Side-chain replacements in a nanobody against a LysR substrate-binding domain

The target is a LysR substrate-binding domain-containing protein from Enterobacteriaceae: MVIALPRDNPLATQPTLALEQLRDVAPILFPREVAPGLYELVYNSCLRAGIDMQRAWQSSEISSSLSMVNAGFGFALVPQSMTCIQQPNVSYHPLSGAPLKTDIAIAW

The starting nanobody, numbered sequentially along its chain, is: QVQLQESGGGLVQPGGSLRLSCAASGDISGIKIRGWYRQSPGKQRELVATIFSNGITDHVYSVKGRFTISRENAKNAWYLQMNSLKPEDTGVYYCHAAKGAYLESWGQGTQVTVSS

Backbone model:
């Protein structure tokens, strides 16, 4: 999982980011039915980091989330495989700090 | 300030079609996304479809294949073609435009009712 962020956001100068740094950036979230396991990982990781999920922008699918990042509307947490999608105003940042997967991916 | 006005709502039978229109006026420069939302009675407003300035479109799963968003740049307008309408599509449809995360505008809404 990596953070997709607008290139013009000041945080985009950092090589890695923690989700806690993005509390003032709107999250972009795809519907649960698109990828239920990934949705739960993203939603709960953002919620645990203190991100205001009530102000999330809706997208219809994961690739549409990147189009909203490109438009400057917020950040998205996406699989690393999505980094092959190149858009002018999207930069990708590996996560720093605690791994996302252990507490959430196996949570019931 | 962007002003948005919807039109094209109404009463239609199941399986019927409607075309919603949104006309934008005022300070329309810098709009990056244009869209449609809907609100059923007692529920939160939900996304239906989005069109980005680069022409990419996005439709929620429940309307994919039935609804199509489109844009007419010369008229500062965008549309929602709604086909194969179902009773669950009933609600108030709002057009939406945004220049950024905190720079958005909404129309007043147009009623769509799908009933036999």
């Amino acid at each position: 999982m990596v953070i997709a962020l607008p290139r013009d956001n000041p945080l985009a100068t950092q090589p890695t980011l923690a989700l806690e740094q993005l509390r003032d950036v709107a999250p972009i979230l795809f519907p649960r039915e698109v990828a239920p396991g990934l949705y739960e990982l993203v939603y709960n990781s953002c919620l645990r980091a203190g991100i205001d999920m009530q102000r999330a922008w809706q997208s219809s699918e994961i690739s549409s989330s990147l189009s909203m990042v490109n438009a400057g509307f917020g950040f998205a947490l996406v699989p690393q495989s999505m980094t092959c999608i190149q858009q002018p105003n999207v930069s990708y940042h590996p996560l720093s700090g605690a791994p996302l997967k252990t507490d959430i991916a196996i949570a019931w | 300030q962007v002003q948005l006005q919807e039109s094209g709502g109404g009463l239609v039978q199941p399986g019927g079609s409607l075309r919603l229109s949104c006309a934008a006026s005022g300070d329309i420069s810098g709009i990056k996304i244009r869209g449609w939302y809907r609100q059923s009675p007692g529920k939160q407003r939900e996304l239906v479809a989005t069109i980005f300035s680069n022409g990419i479109t996005d439709h929620v799963y429940s309307v994919k294949g039935r609804f199509t968003i489109s844009r007419e740049n010369a008229k500062n307008a965008w549309y929602l073609q709604m086909n194969s309408l179902k009773p669950e599509d009933t609600g108030v449809y709002y057009c939406h435009a945004a220049k950024g995360a905190y720079l958005e505008s909404w129309g007043q809404g147009t009623q769509v009712t799908v009933s036999s």

Every structure and binding outcome here comes from computation, not from experiment.

The first candidate combines H59N in the nanobody's CDR2 with G100F in CDR3, and it ranks lower than the starting design. One replacement trades a ring for a small amide, while the other puts a large ring where there was no side chain. Neither design can be placed reliably on the target, so contacts offer no explanation. The starting design remains the template, the best so far and the basis for the next candidate.

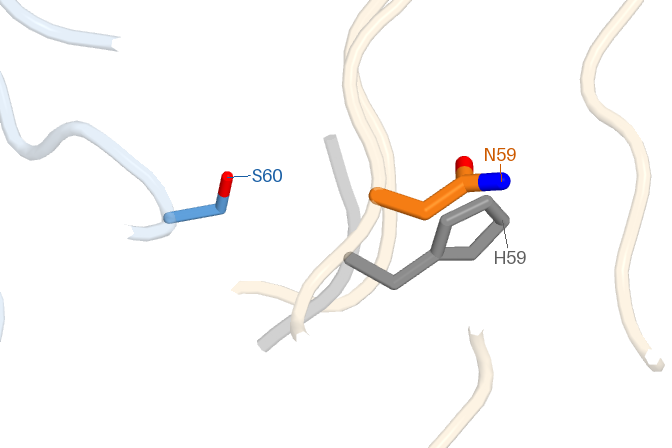
H59N near target S60, with the old side chain in gray, the new one in orange and the target in blue. Throughout, dashed lines are the polar contacts of just the one model drawn; some don't hold up in repeat predictions, and the text doesn't count them.

With I33V in CDR1 and H96V in CDR3, computed binding goes down. Both positions receive a smaller, beta-branched side chain. The binding geometry is again uncertain before and after, so the cause is unknown, and neither valine is kept.

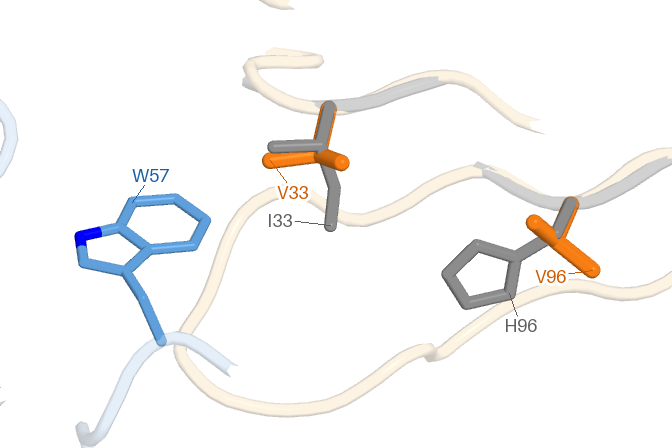
I33V and H96V near target W57, with the old binder laid onto the new pose.

Pairing T57K in CDR2 with G100N in CDR3 gives a far better predicted binder. A credible pose now appears, in which N100 lightly brushes the target's W57 and F73, while the nanobody's K57 makes no consistent contact. Asparagine is less flexible than glycine and may help shape CDR3, although the two replacements are not separated here. This candidate becomes the template.

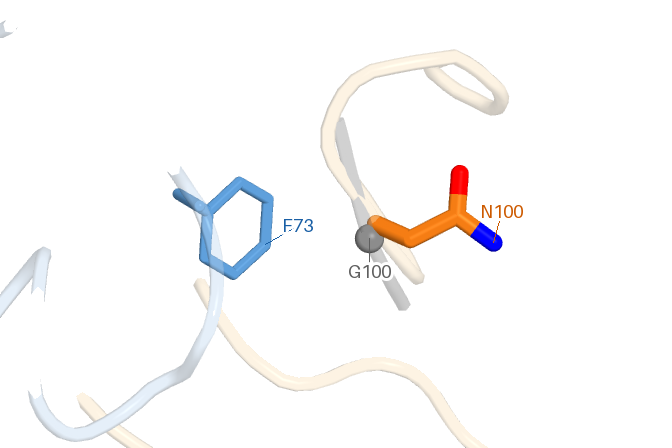
G100N beside target F73.

N100P and E104D, both in CDR3, make a candidate that ranks lower. In the template, N100 grazes the target's two aromatic rings and E104 lies against target W57, but the candidate has no dependable pose. Proline restricts the backbone, and aspartate is one carbon shorter than glutamate, so either an altered loop or a lost reach could be responsible. Both are discarded.

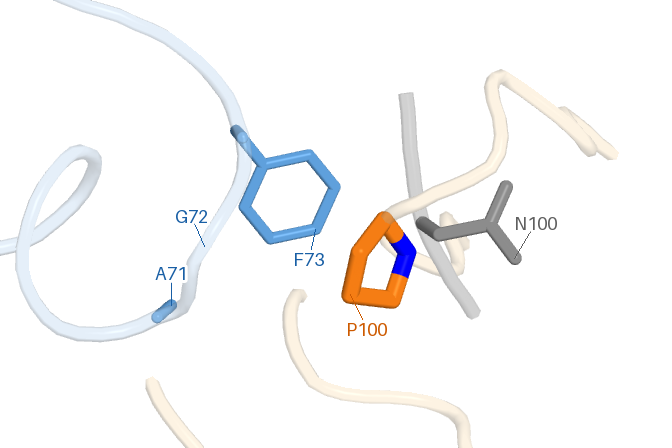
N100P with target A71, G72 and F73.

When F52L is made in CDR2, predicted affinity decreases sharply. The template's F52 rests against S67 and M68 on a target helix, and with leucine the model no longer settles on a pose. In this particular template, the broad ring seems to supply support that the smaller side chain cannot. F52 stays.

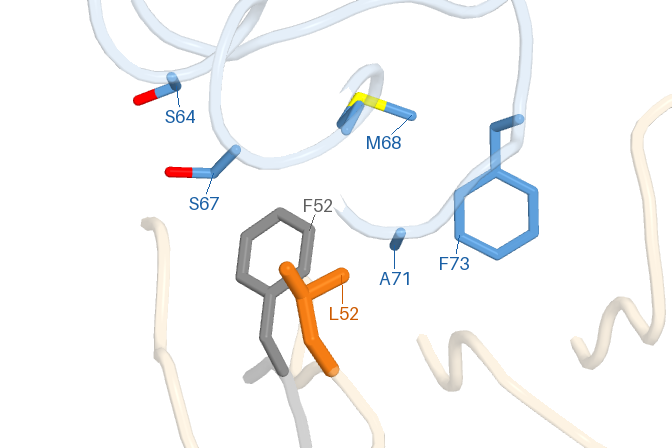
F52L with target S64, S67, M68, A71 and F73.

The candidate carrying I33F in CDR1 and A101P in CDR3 is much less likely to bind, by the model. Both I33 and A101 sit against target W57 and F73 in the template, and afterward the placement is unreliable. Phenylalanine might crowd this shared patch, and proline might distort the loop beside it. The loss cannot be assigned to either alone, and the template stands.

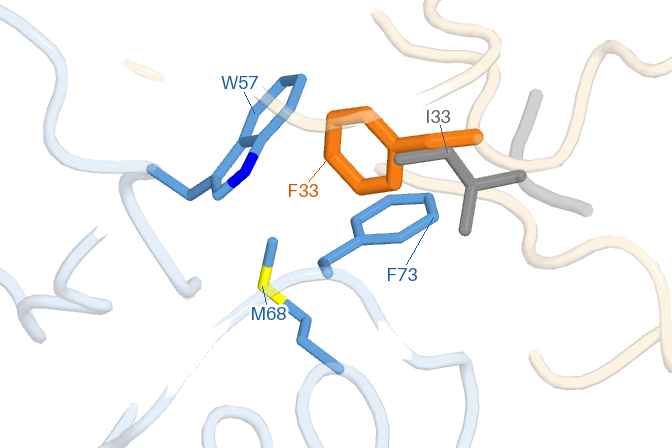
I33F with target W57, M68 and F73.

I56D in CDR2 leaves computed binding about the same. Isoleucine and aspartate each make only glancing contact with target S67, and the nanobody's D58 gains a contact with target S60. Such indifference to a swap from hydrophobic to charged suggests a position at the rim of the interface. The template keeps I56.

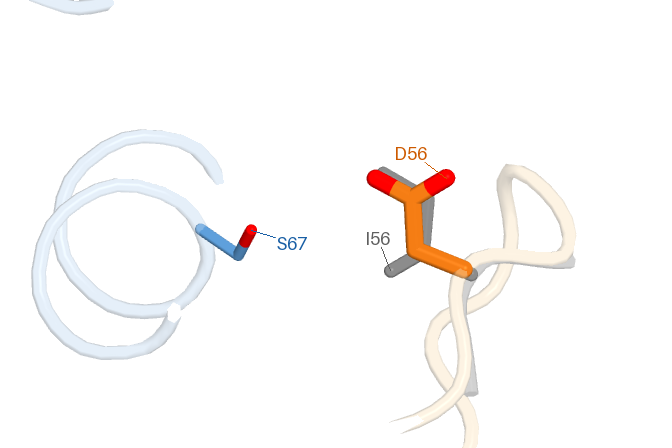
I56D beside target S67.

I33Y, made alone in CDR1, yields a poorer predicted binder. Tyrosine keeps isoleucine's contacts with target W57 and F73 and also reaches M68, so touching more of the target is no guarantee of improvement. A plausible reading is that a large ring with a polar tip fits this hydrophobic patch less well than an aliphatic side chain. It is not carried forward.

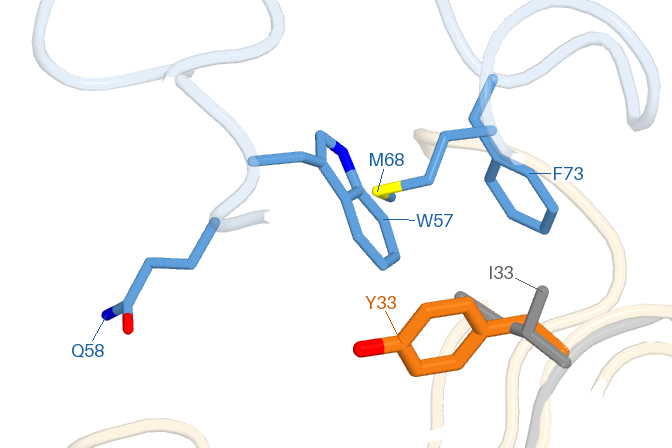
I33Y with target W57, Q58, M68 and F73.

K32I in CDR1 together with H59N in CDR2 ranks far lower. In the template, K32 leans on target F73 and H59 just reaches target S60, whereas the candidate cannot be positioned with confidence. Lysine's long, flexible chain can lie along a ring in a way that branched isoleucine may not reproduce. However, H59N has now appeared in two unfavorable pairs and could also be the cause. Neither is adopted.

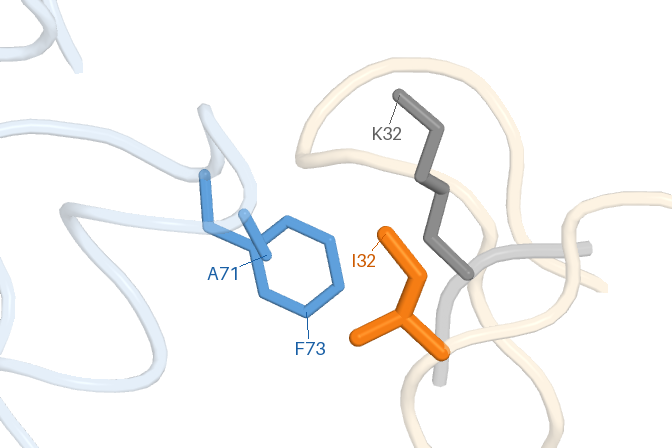
K32I with target A71 and F73.

With I33L in CDR1 and H96L in CDR3, predicted affinity increases. L33 retains the contact with target F73 but gives up W57, while L96 lies against W57 as histidine did. Elsewhere, the nanobody's F52 gains target A71, and its Y102 loses a hydrogen bond to target R55. Leucine offers a nonpolar surface without a bulky ring, which may suit these aromatic neighbors, though the credit belongs to the pair. Both leucines enter the template.

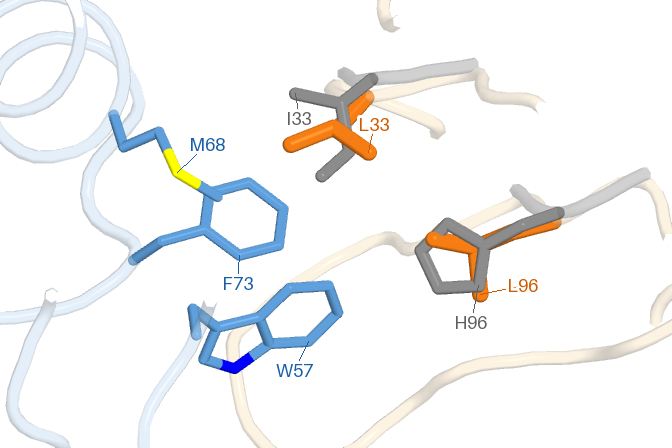
I33L and H96L with target W57, M68 and F73.

Computed binding goes down steeply for D58F in CDR2 combined with Y102R in CDR3. The template's D58 hydrogen-bonds to the backbone of target S60 and to the S60 and S64 side chains, despite the like charge of target E61 nearby. Y102 hydrogen-bonds to the backbone of target D24 and A26 and rests against R55. No trustworthy pose survives the replacements. Phenylalanine cannot make aspartate's hydrogen bonds, and arginine would bring positive charge toward R55, so both are plausible causes. The template is unchanged.

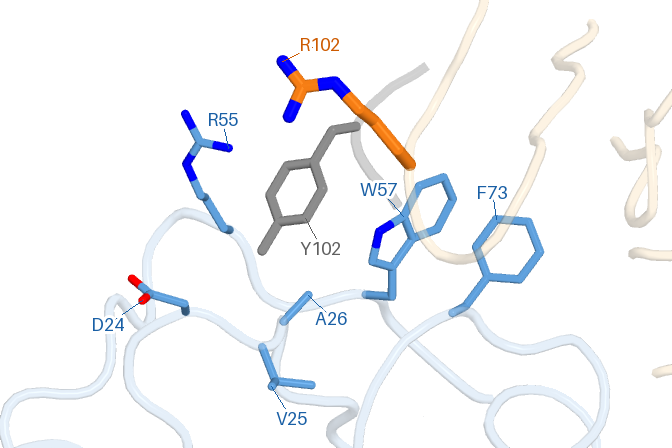
Y102R with target D24, V25, A26, R55, W57 and F73, the variant laid onto the earlier design's pose.

K57T in CDR2 and N100T in CDR3 produce a candidate that ranks about level with the template. The nanobody's position 57 stays out of regular contact, and T100 skims target W57 and F73 as asparagine did. Since the original T57 returns at no evident cost, the earlier gain may have come mainly from replacing G100 with a small polar residue. That remains an inference, because other positions have changed since. K57 and N100 are retained.

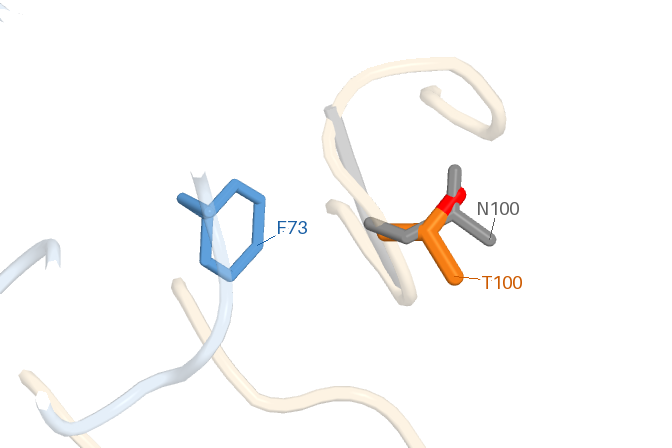
N100T beside target F73.

L96F and A101M, both in CDR3, give a much poorer predicted binder. In the template, L96 contacts target W57, while A101 nestles against W57 and F73 and makes a backbone hydrogen bond to W57. The candidate's pose is unresolved. Both replacements add bulk beside the same tryptophan and may prevent the close approach that a backbone hydrogen bond requires. They are set aside.

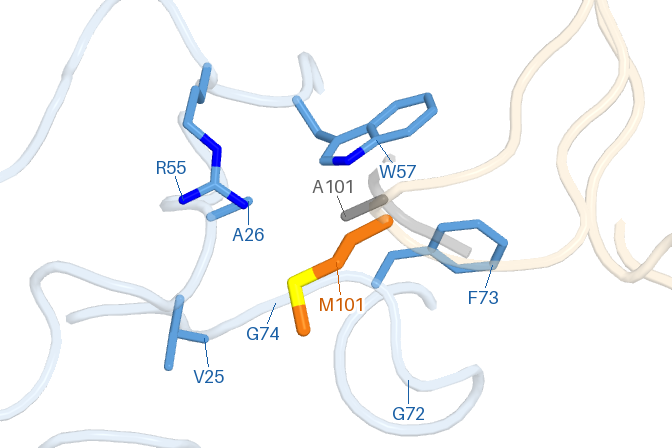
A101M with target V25, A26, R55, W57, G72, F73 and G74.

I56D in CDR2 is tried on the current template, and predicted affinity is essentially unchanged. This time aspartate hydrogen-bonds to target S67, which isoleucine only grazed. The nanobody's D58 also gains a close contact with target S60, and H59 gains a backbone hydrogen bond to it. Hydrogen bonds at an exposed edge may merely replace bonds to water, which would account for the lack of benefit. I56 stays.

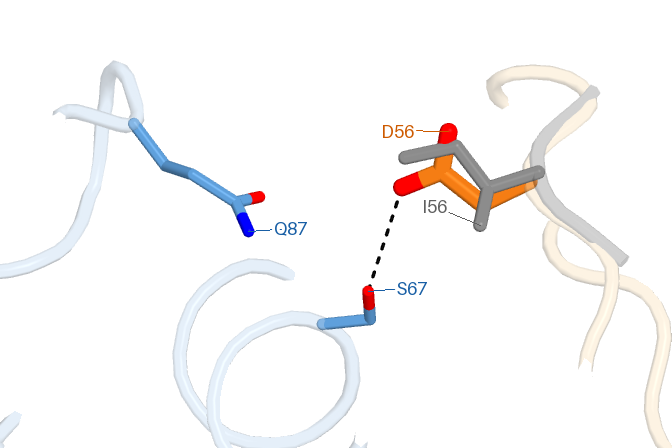
I56D with target S67 and Q87.

The CDR3 pair Y102D and E104D ranks far lower. D102 forms a salt bridge with target R55, but the tyrosine ring's contact with R55 and its hydrogen bonds to the D24 and A26 backbone disappear. Meanwhile, the shorter D104 scarcely reaches target W57. The new charge pair apparently cannot repay these combined losses, and the template keeps Y102 and E104.

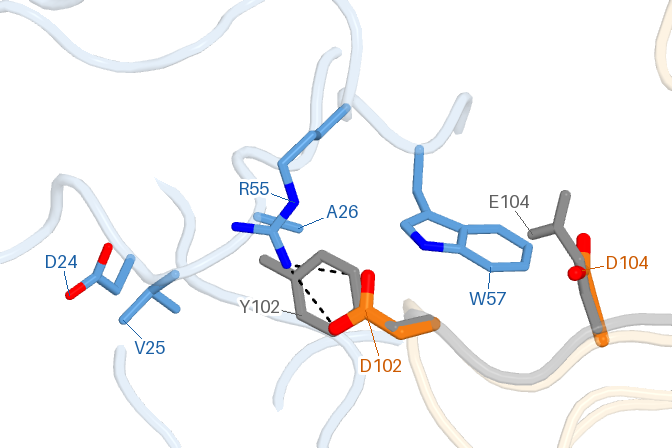
Y102D and E104D with target D24, V25, A26, R55 and W57.

A98T alone, in CDR3, makes the nanobody far less likely to bind, by the model. Alanine's methyl group fits against target W57 and F73, and with threonine no convincing pose is found. The space probably has no room for a branched side chain, or no partner for its hydroxyl. A98 is retained.

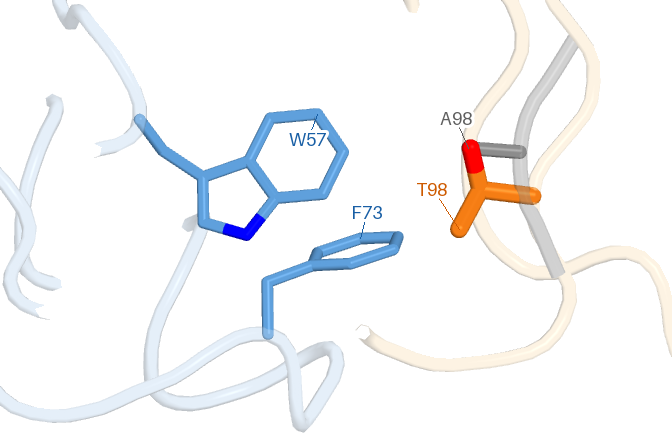
A98T with target W57 and F73.

F52L in CDR2 is tried on the current template, and computed binding goes up. Phenylalanine touched target S67, M68 and A71, whereas leucine touches only S67, and the nanobody's D58 gains a contact with target S60. The same replacement was strongly unfavorable before I33L and H96L, the only differences between the two templates. Those leucines may seat the nanobody so that a smaller residue 52 lets CDR2 settle closer, although the contacts alone do not establish this. L52 is carried forward.

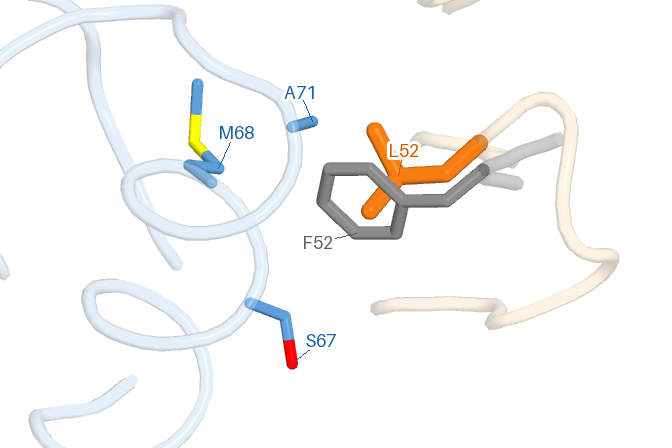
F52L with target S67, M68 and A71.

The best design overall carries I33L, F52L, T57K, H96L and G100N. It ranks far higher than the start, and its predicted interface is moderately confident. Its sequence is: QVQLQESGGGLVQPGGSLRLSCAASGDISGIKLRGWYRQSPGKQRELVATILSNGIKDHVYSVKGRFTISRENAKNAWYLQMNSLKPEDTGVYYCLAAKNAYLESWGQGTQVTVSS

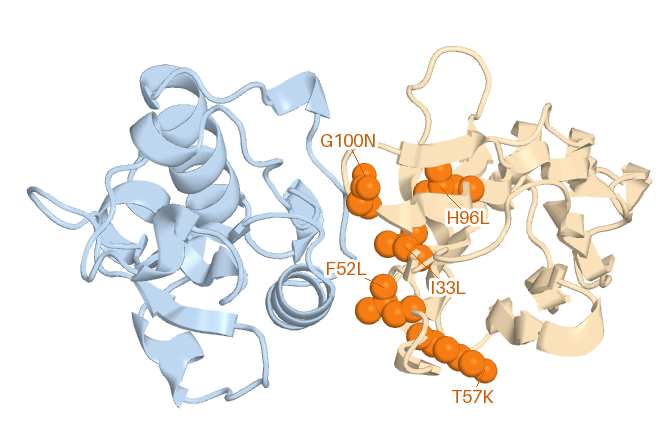
The final complex, with the target in pale blue, the binder in pale orange and side chains that differ from the start as orange spheres.

The predictions favor a binder that closely covers the target's aromatic loop residues W57 and F73. On the nanobody, this means small alanines at 98 and 101, leucines at 33 and 96, and the long side chains of K32 against F73 and E104 against W57. Position 100 accepts asparagine or threonine. Threonine at 98 and tyrosine at 33 are each disfavored alone, and pairs that bring added bulk or proline to this patch also fare poorly.

Around this center, the predictions favor keeping two polar anchors. The nanobody's Y102 lies along target R55 and hydrogen-bonds to the D24 and A26 backbone, while its D58 hydrogen-bonds to target S60 and S64. Both were replaced only in pairs, so their separate worth is uncertain. The framework contributes too, though it was not varied: L47 contacts target Q58 and S59, with a backbone hydrogen bond to Q58, and K64 forms a salt bridge with target E61.

Nanobody positions 56 and 57 appear tolerant, while position 52 depends on context, with leucine preferred once L33 and L96 are present. Overall, the predictions favor a close fit over additional contacts, and they argue against giving up established packing and hydrogen bonds for a new salt bridge.